Mutations in a minibinder against a dinitrogenase iron-molybdenum cofactor biosynthesis domain-containing protein

The binder covers a surface of loops on this protein from unclassified Syntrophaceae, where nonpolar side chains and glycines lie among a few charged and polar residues. All structures and binding outcomes described here come from computation, not experiment.

Target sequence: MRRIAVCQLAGRIAPLYDTTPEFVVFSIDDKGRVLERWTLNVGSMTSAEQTAMLGQLGVELVICGGAKQECQCHLREHNIRFIDNVIGNVEDAVARCLEGNLRSGEVIN

Starting binder, 86 residues: RSERFVKLYEEAKEELINNGFSEDDAVEFLEHAVQFLANGGTDPDEFEAYVRRVLKKLGIPPSKAVVRLALKIFQRFYEFMEEENQ

Modelled complex:
Amino acid sequence: MRRIAVCQLAGRIAPLYDTTPEFVVFSIDDKGRVLERWTLNVGSMTSAEQTAMLGQLGVELVICGGAKQECQCHLREHNIRFIDNVIGNVEDAVARCLEGNLRSGEVIN
Amino acid sequence: RSERFVKLYEEAKEELINNGFSEDDAVEFLEHAVQFLANGGTDPDEFEAYVRRVLKKLGIPPSKAVVRLALKIFQRFYEFMEEENQ
């Protein structure tokens, strides 16, 4: 089972990692099926705290908007990969990610 | 910190809509603006050029009034991000 977290603001990918109000967390099986989908509110956390929480949850990948170098360093310290600078709806981004077709900098209609 | 950002974001979105942006265009402009600033777009001399590129991408005519509004909003997010770095 793999876990992916997506920064969310009003159903779209939150434009800034360190100020995202929440993550949508997806648990994915070995066949690419979504087993769980739930929302984690992080609005009261620091960037370091939210990244540590994702580490505790076993998140291996973050999909986000802009991420400053400091935030990127926190993610790497916790062995969390990231696809950043994504613009679009959360569900569309995850669908592309599961197909292996999501890249940093992608603008999704 | 995210409450302050979300408030600023929603206020900027509302201001863009009140000045003729569709909601989708306002949201997408803000996403590009914030992302640019997060990636180190910190030189004020470059803001107008970037704003004009985003407006062109969205198909929004870059009238003097629209560009001025977009730059004002850019400046607000720039200042927010500078405060968070302190």
């Amino acid at each position: 089972m793999r876990r992916i977290a997506v920064c969310q603001l009003a159903g779209r990918i939150a434009p800034l990692y360190d100020t995202t109000p929440e993550f949508v967390v997806f648990s994915i099986d070995d066949k690419g099926r979504v087993l769980e989908r739930w929302t984690l509110n992080v609005g009261s956390m620091t960037s370091a705290e939210q990244t540590a929480m994702l580490g505790q949850l076993g998140v291996e990948l973050v999909i986000c908007g802009g991420a400053k170098q400091e935030c990127q360093c926190h993610l790497r310290e916790h062995n969390i990969r990231f696809i950043d600078n994504v613009i679009g709806n959360v569900e569309d981004a995850v669908a592309r990610c599961l197909e292996g077709n999501l890249r940093s900098g992608e603008v999704i209609n | 910190r995210s409450e302050r950002f979300v408030k600023l974001y929603e206020e900027a979105k509302e201001e863009l809509i009140n000045n003729g942006f569709s909601e989708d265009d306002a949201v997408e402009f803000l996403e590009h603006a914030v992302q640019f600033l997060a990636n180190g777009g910190t030189d004020p001399d470059e803001f107008e050029a970037y704003v004009r590129r985003v407006l062109k991408k969205l198909g929004i005519p870059p009238s003097k009034a629209v560009v001025r509004l977009a730059l004002k909003i850019f400046q607000r997010f720039y200042e927010f991000m500078e405060e968070e770095n302190q």

On the binder's first helix, F5, V6 and Y9 cover target L9, P15, L16, T19 and P21. Its second helix runs past target R12, I87, N85 and G66, and its fourth reaches target L16, T19 and K68. Mutations always refer to the binder, and each variant is compared with the parent, the best design up to that point.

Due to V27H, the predicted interaction is undermined. Both valine and histidine rest against target R12, so the contacts do not explain the loss. The parent is retained.

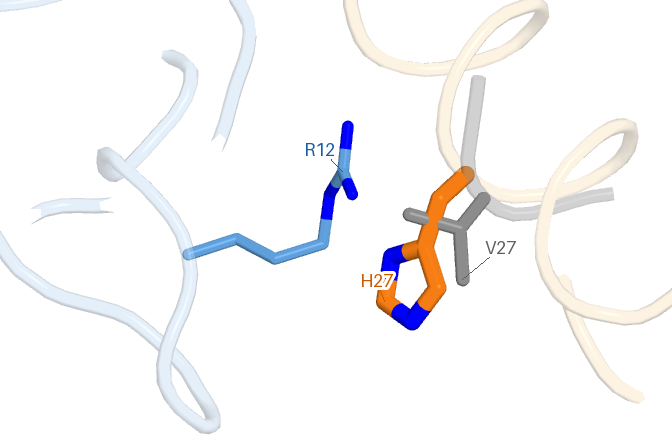
V27H beside target R12, with the old side chain gray, the new one orange and the target's residues blue. These views use one predicted model apiece and draw its polar contacts as dashes; the text counts only contacts that most of the models share.

With N85G, predicted binding comes out about equal to the parent's. Binder N85, on the fourth helix, hydrogen-bonds to target K68, which glycine only grazes. This neutral bond appears to contribute little, and the mutation is not kept.

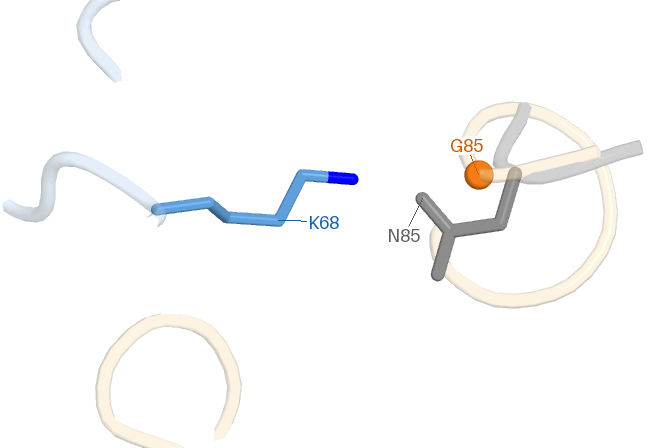
N85G beside target K68.

The modelled grip of the R1E/V6W/E31D variant loosens sharply. At the binder's N-terminus, R1 hydrogen-bonds to the backbone of target D18, whereas glutamate, perhaps repelled by that acid, makes no lasting contact. W6 keeps valine's contacts with target L9 and P21, adding P15 and a bond to the T19 backbone, and D31 preserves the salt bridge to target R12. However, binder S2, Y9 and F80 each lose a contact, possibly because the bulky tryptophan shifts the helices. No single mutation can be blamed.

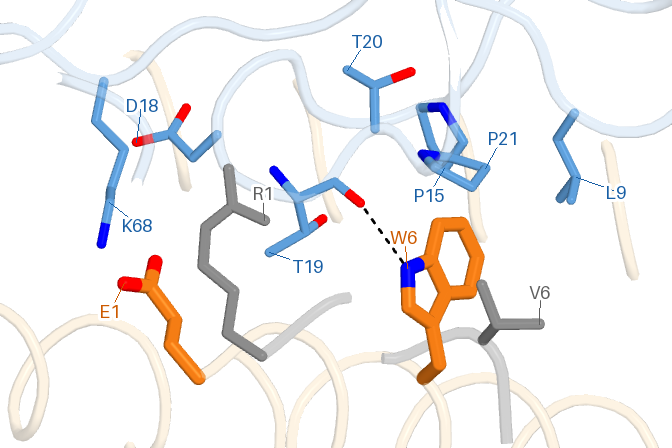
V6W and R1E with target L9, P15, D18, T19, P21 and neighbors.

When Y9M, E28D and E31D are present, the binder's hold is expected to loosen greatly, and no reliable bound arrangement emerges. In the parent, Y9 covers target L9 and P15, E28 skims target I87 and V107, and E31 pairs with target R12. Shortening E31, a change shared with the previous variant, may strain that pairing, but it is never tested alone.

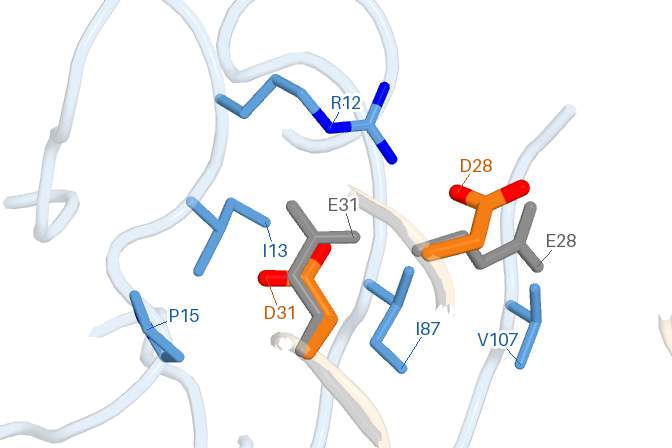
E31D and E28D laid onto the parent's pose, with target R12, I13, P15, I87 and V107.

The R1M/S2T/F80L variant is predicted to lose much of its affinity. M1 gives up arginine's contacts with target D18, and L80 no longer reaches target T19 as phenylalanine does. T2 trades target T19 and G43 for P21, which binder V6 releases. Together these changes seem to weaken the coverage around target T19.

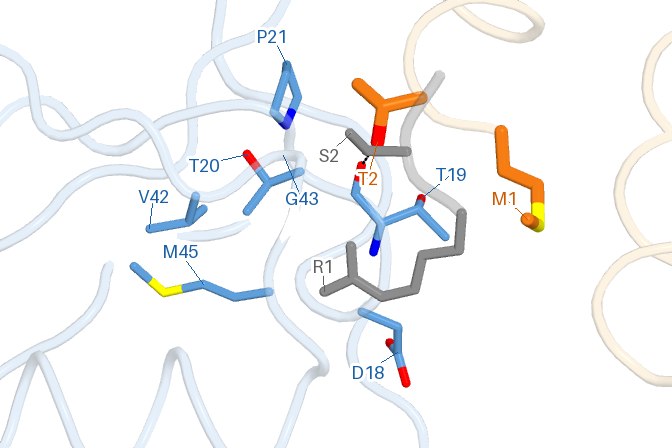
S2T and R1M with target D18, T19, P21, G43 and neighbors.

For F5H/Q35K/N85L, the computed verdict is strongly detrimental, with no dependable placement on the target. The parent's F5 lies on target P15, L16 and T19, its Q35 on target N85 and I87, and its N85 bonds to target K68. Polar histidine and charged lysine may suit the first two, partly nonpolar sites poorly, though their effects are not separated.

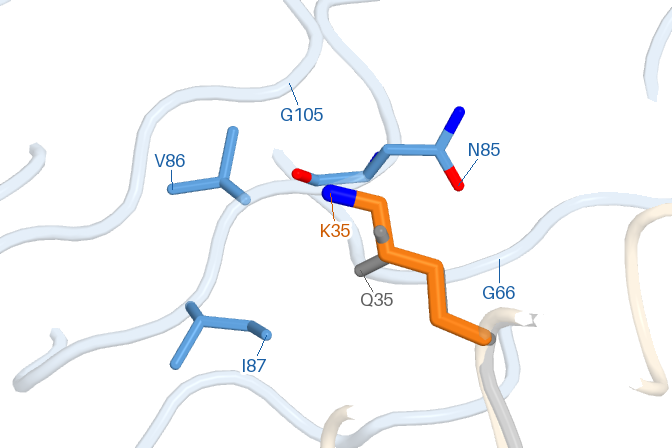
Q35K laid onto the parent's pose, with target G66, N85, V86, I87 and G105.

Due to K13F, the modelled interaction is severely undermined, and the binding geometry becomes uncertain. Binder K13, on the first helix, has no persistent target contact, so the interface offers no explanation. An effect on the binder's own fold is possible.

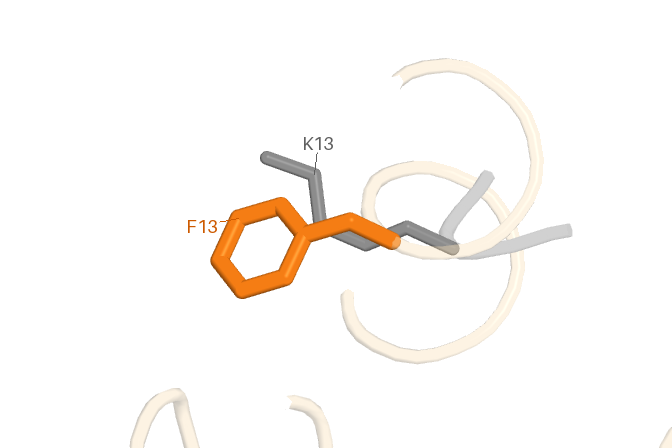
K13F, with no target residue close enough to be drawn.

With F5L/V6E/H32K, predicted binding comes out far weaker, again without a trustworthy arrangement. The variant shrinks the ring that covers target P15 and L16, and it introduces charges where V6 meets target L9 and P21 and where H32 meets target I87. Burying charge against such nonpolar groups is generally costly and may contribute here. The starting design remains the parent.

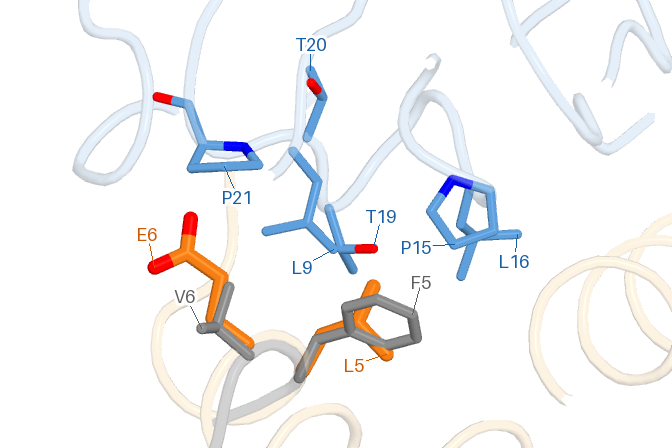
F5L and V6E laid onto the parent's pose, with target L9, P15, L16, T19, T20 and P21.

The modelled grip of the Q35I variant tightens. Isoleucine, on the second helix, retains glutamine's contacts with target N85 and I87 and also reaches G65. A branched hydrocarbon probably fits better than a polar amide between the target's isoleucine and the exposed glycine backbone. This variant becomes the parent. In its model, binder R1 rests on target T19, S2 bonds to the T19 backbone, and binder N85 only brushes target K68.

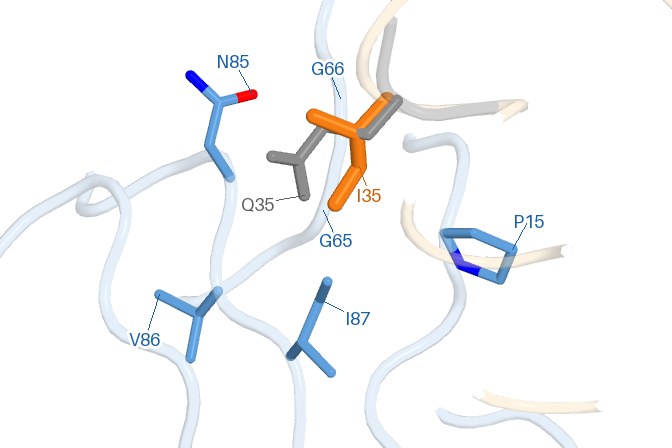
Q35I with target P15, G65, G66, N85, V86 and I87.

When R1I, F80S and E84R are present, the hold is expected to loosen. I1 moves from target T19 to T46, and both it and binder S2 bond to the backbone of target G43. Target T19 loses its bond from S2 and its contact with binder position 80. R84 forms a salt bridge with target D18 but brings positive charge near target K68. The uncovered threonine and the repulsion may outweigh the new bonds.

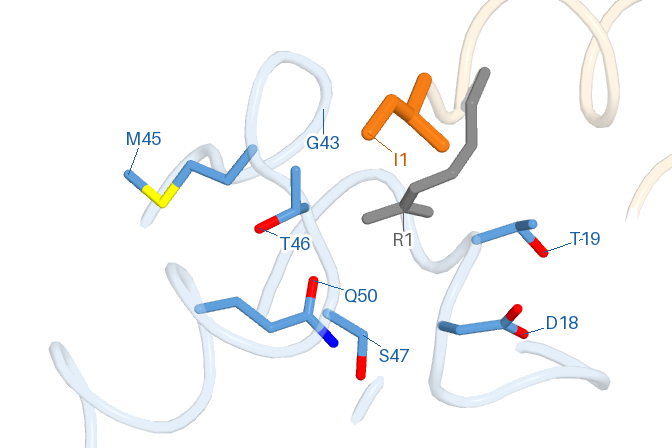
R1I with target D18, T19, G43, T46 and neighbors.

The H32S variant is predicted to lose affinity. Histidine lies against target I87, which the short serine scarcely reaches. Because this mutation stands alone, it suggests that covering I87 requires a sizeable side chain here.

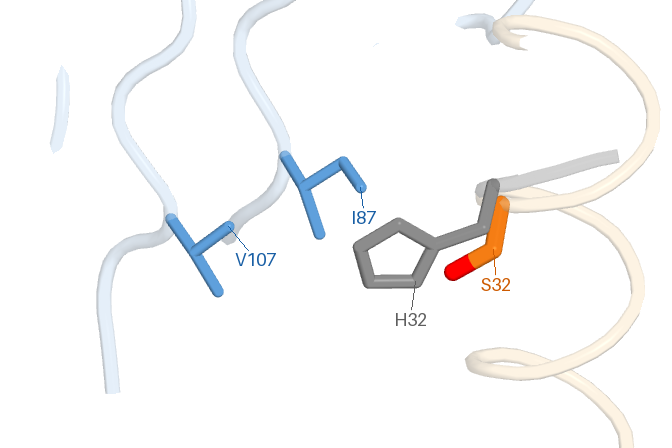
H32S with target I87 and V107.

For S2T, the computed verdict is inconsequential. Threonine keeps serine's contacts with target T19 and G43, loses the hydrogen bond to the T19 backbone and gains a contact with P21. The exchange seems even, and S2 stays.

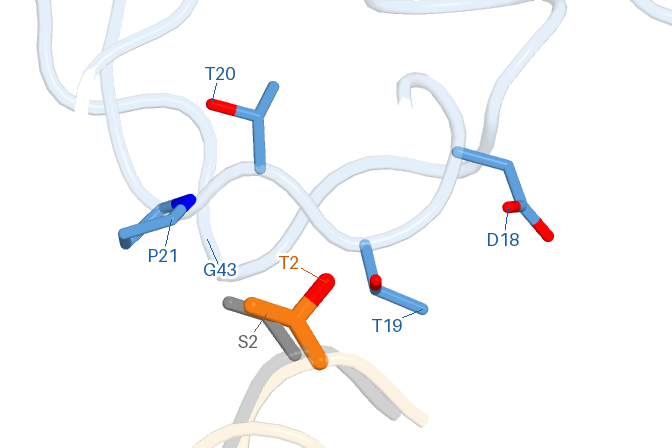
S2T with target D18, T19, T20, P21 and G43.

Under R1N/E28V/H32L, the predicted interaction is essentially undisturbed. N1 largely withdraws from target T19, and binder S2 loses its bond there. Position 28 remains marginal, now skimming target R12. L32 covers target I87 as histidine does, consistent with bulk mattering more than the ring. The parent is unchanged.

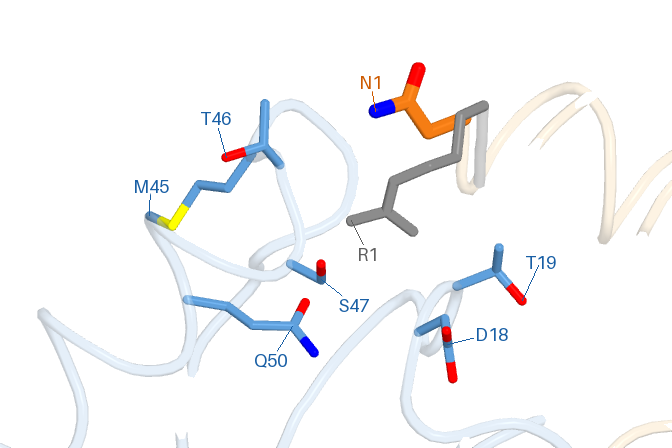
R1N with target D18, T19, M45, T46, S47 and Q50.

With E31S/I35L/M81A, predicted binding comes out far weaker. S31 still touches target I87 but cannot form the salt bridge to R12, and A81 loses methionine's contact with target L16. L35 keeps isoleucine's partners, although nearby binder A38 leaves target G66. The lost charge pair and nonpolar contact are plausible causes, but neither is isolated.

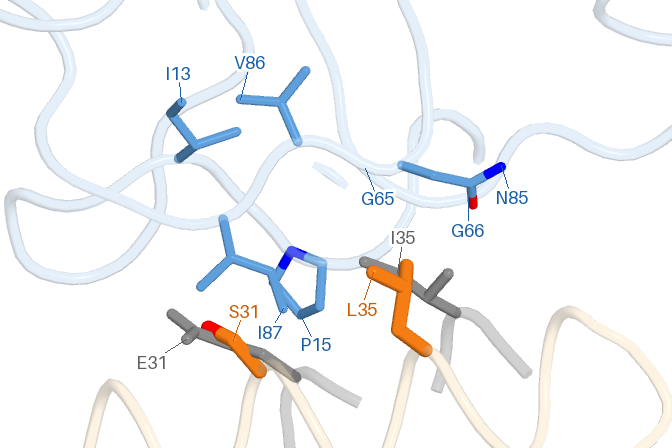
I35L and E31S with target P15, G65, G66, N85, I87 and neighbors.

The modelled grip of the Y9I variant neither tightens nor loosens. Isoleucine gives up tyrosine's contact with target P15 and only grazes L9, while binder E31 gains a contact with P15 that may compensate. The ring appears dispensable, but the mutation is not carried forward.

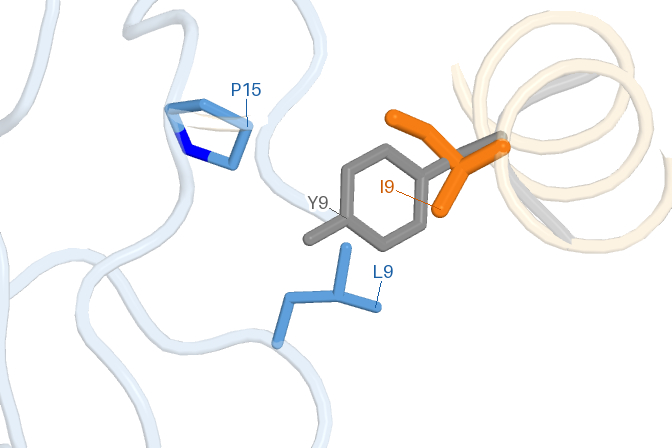
Y9I with target L9 and P15.

When E28K, E84M and N85D are present, the hold is expected to tighten. E84 hardly meets the target, whereas M84 lies across target L16, D18 and T19. D85 turns a glancing contact with target K68 into a salt bridge, and K28 remains peripheral. Added nonpolar coverage and a complementary charge on the fourth helix are likely contributors, although their shares are unknown. All three mutations enter the parent.

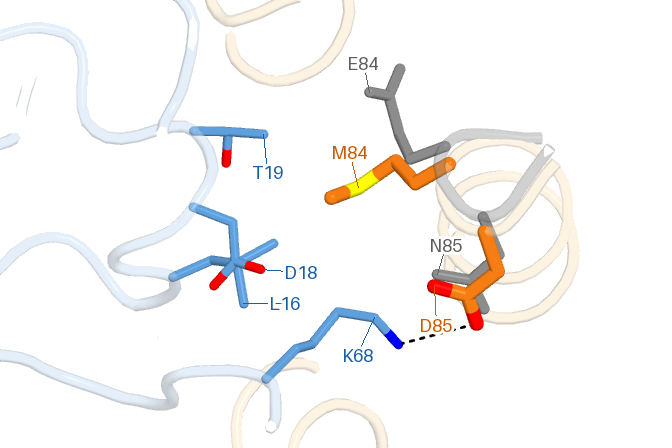
E84M and N85D with target L16, D18, T19 and K68.

The V27H/L30V/M81L variant is predicted to keep the parent's affinity. H27 still rests on target R12, L81 replaces methionine against target L16, and neither residue at position 30 engages the target. Binder K28 gains a hydrogen bond to target N109, and E31 a contact with target P15. These may offset the penalty seen for V27H alone. The variant is not adopted.

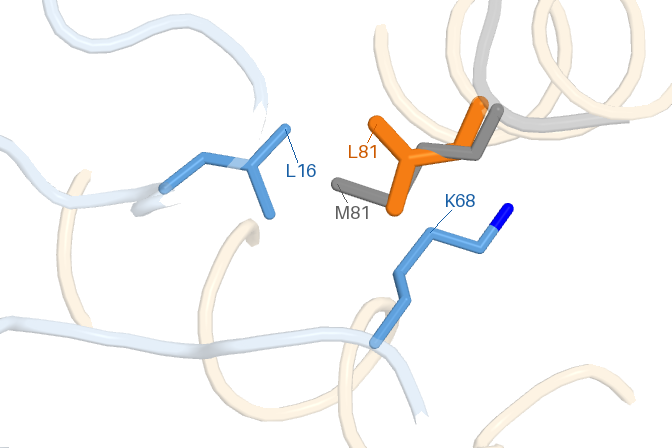
M81L with target L16 and K68.

The best design overall carries E28K, Q35I, E84M and N85D. It is predicted to bind better than the starting design, with a confidently modelled interface.

Final binder: RSERFVKLYEEAKEELINNGFSEDDAVKFLEHAVIFLANGGTDPDEFEAYVRRVLKKLGIPPSKAVVRLALKIFQRFYEFMEEMDQ

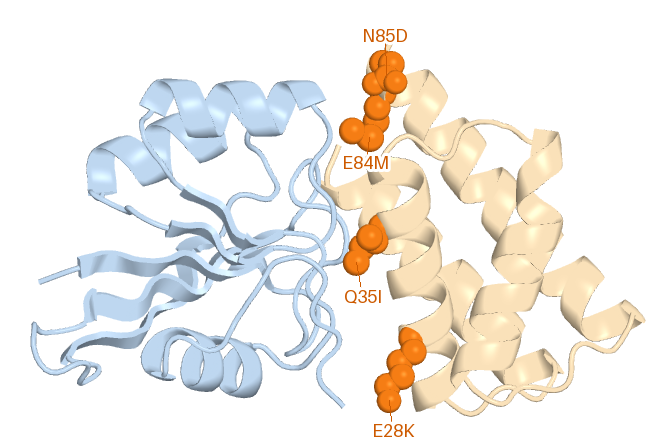
The final complex, with the target pale blue, the binder pale orange and the side chains that differ from the start as orange spheres.

The predictions favor nonpolar coverage of the target's loops, flanked by matched charges. The clearest evidence concerns target I87, which favors isoleucine at binder position 35 and a sizeable residue, histidine or leucine, at 32. On less direct evidence, target P15, L16, T19 and P21 are well served by binder F5, V6, V34, F80, M84 and methionine or leucine at 81. Binder E31 and D85 supply acids for target R12 and K68, while positions 2 and 9 tolerate some change.

The predictions disfavor serine at binder position 32, phenylalanine at 13 and, on its own, histidine at 27. Combined mutations also caution against shrinking residues 31, 80 or 81, placing charge on the nonpolar patches, or setting a positive side chain beside target K68.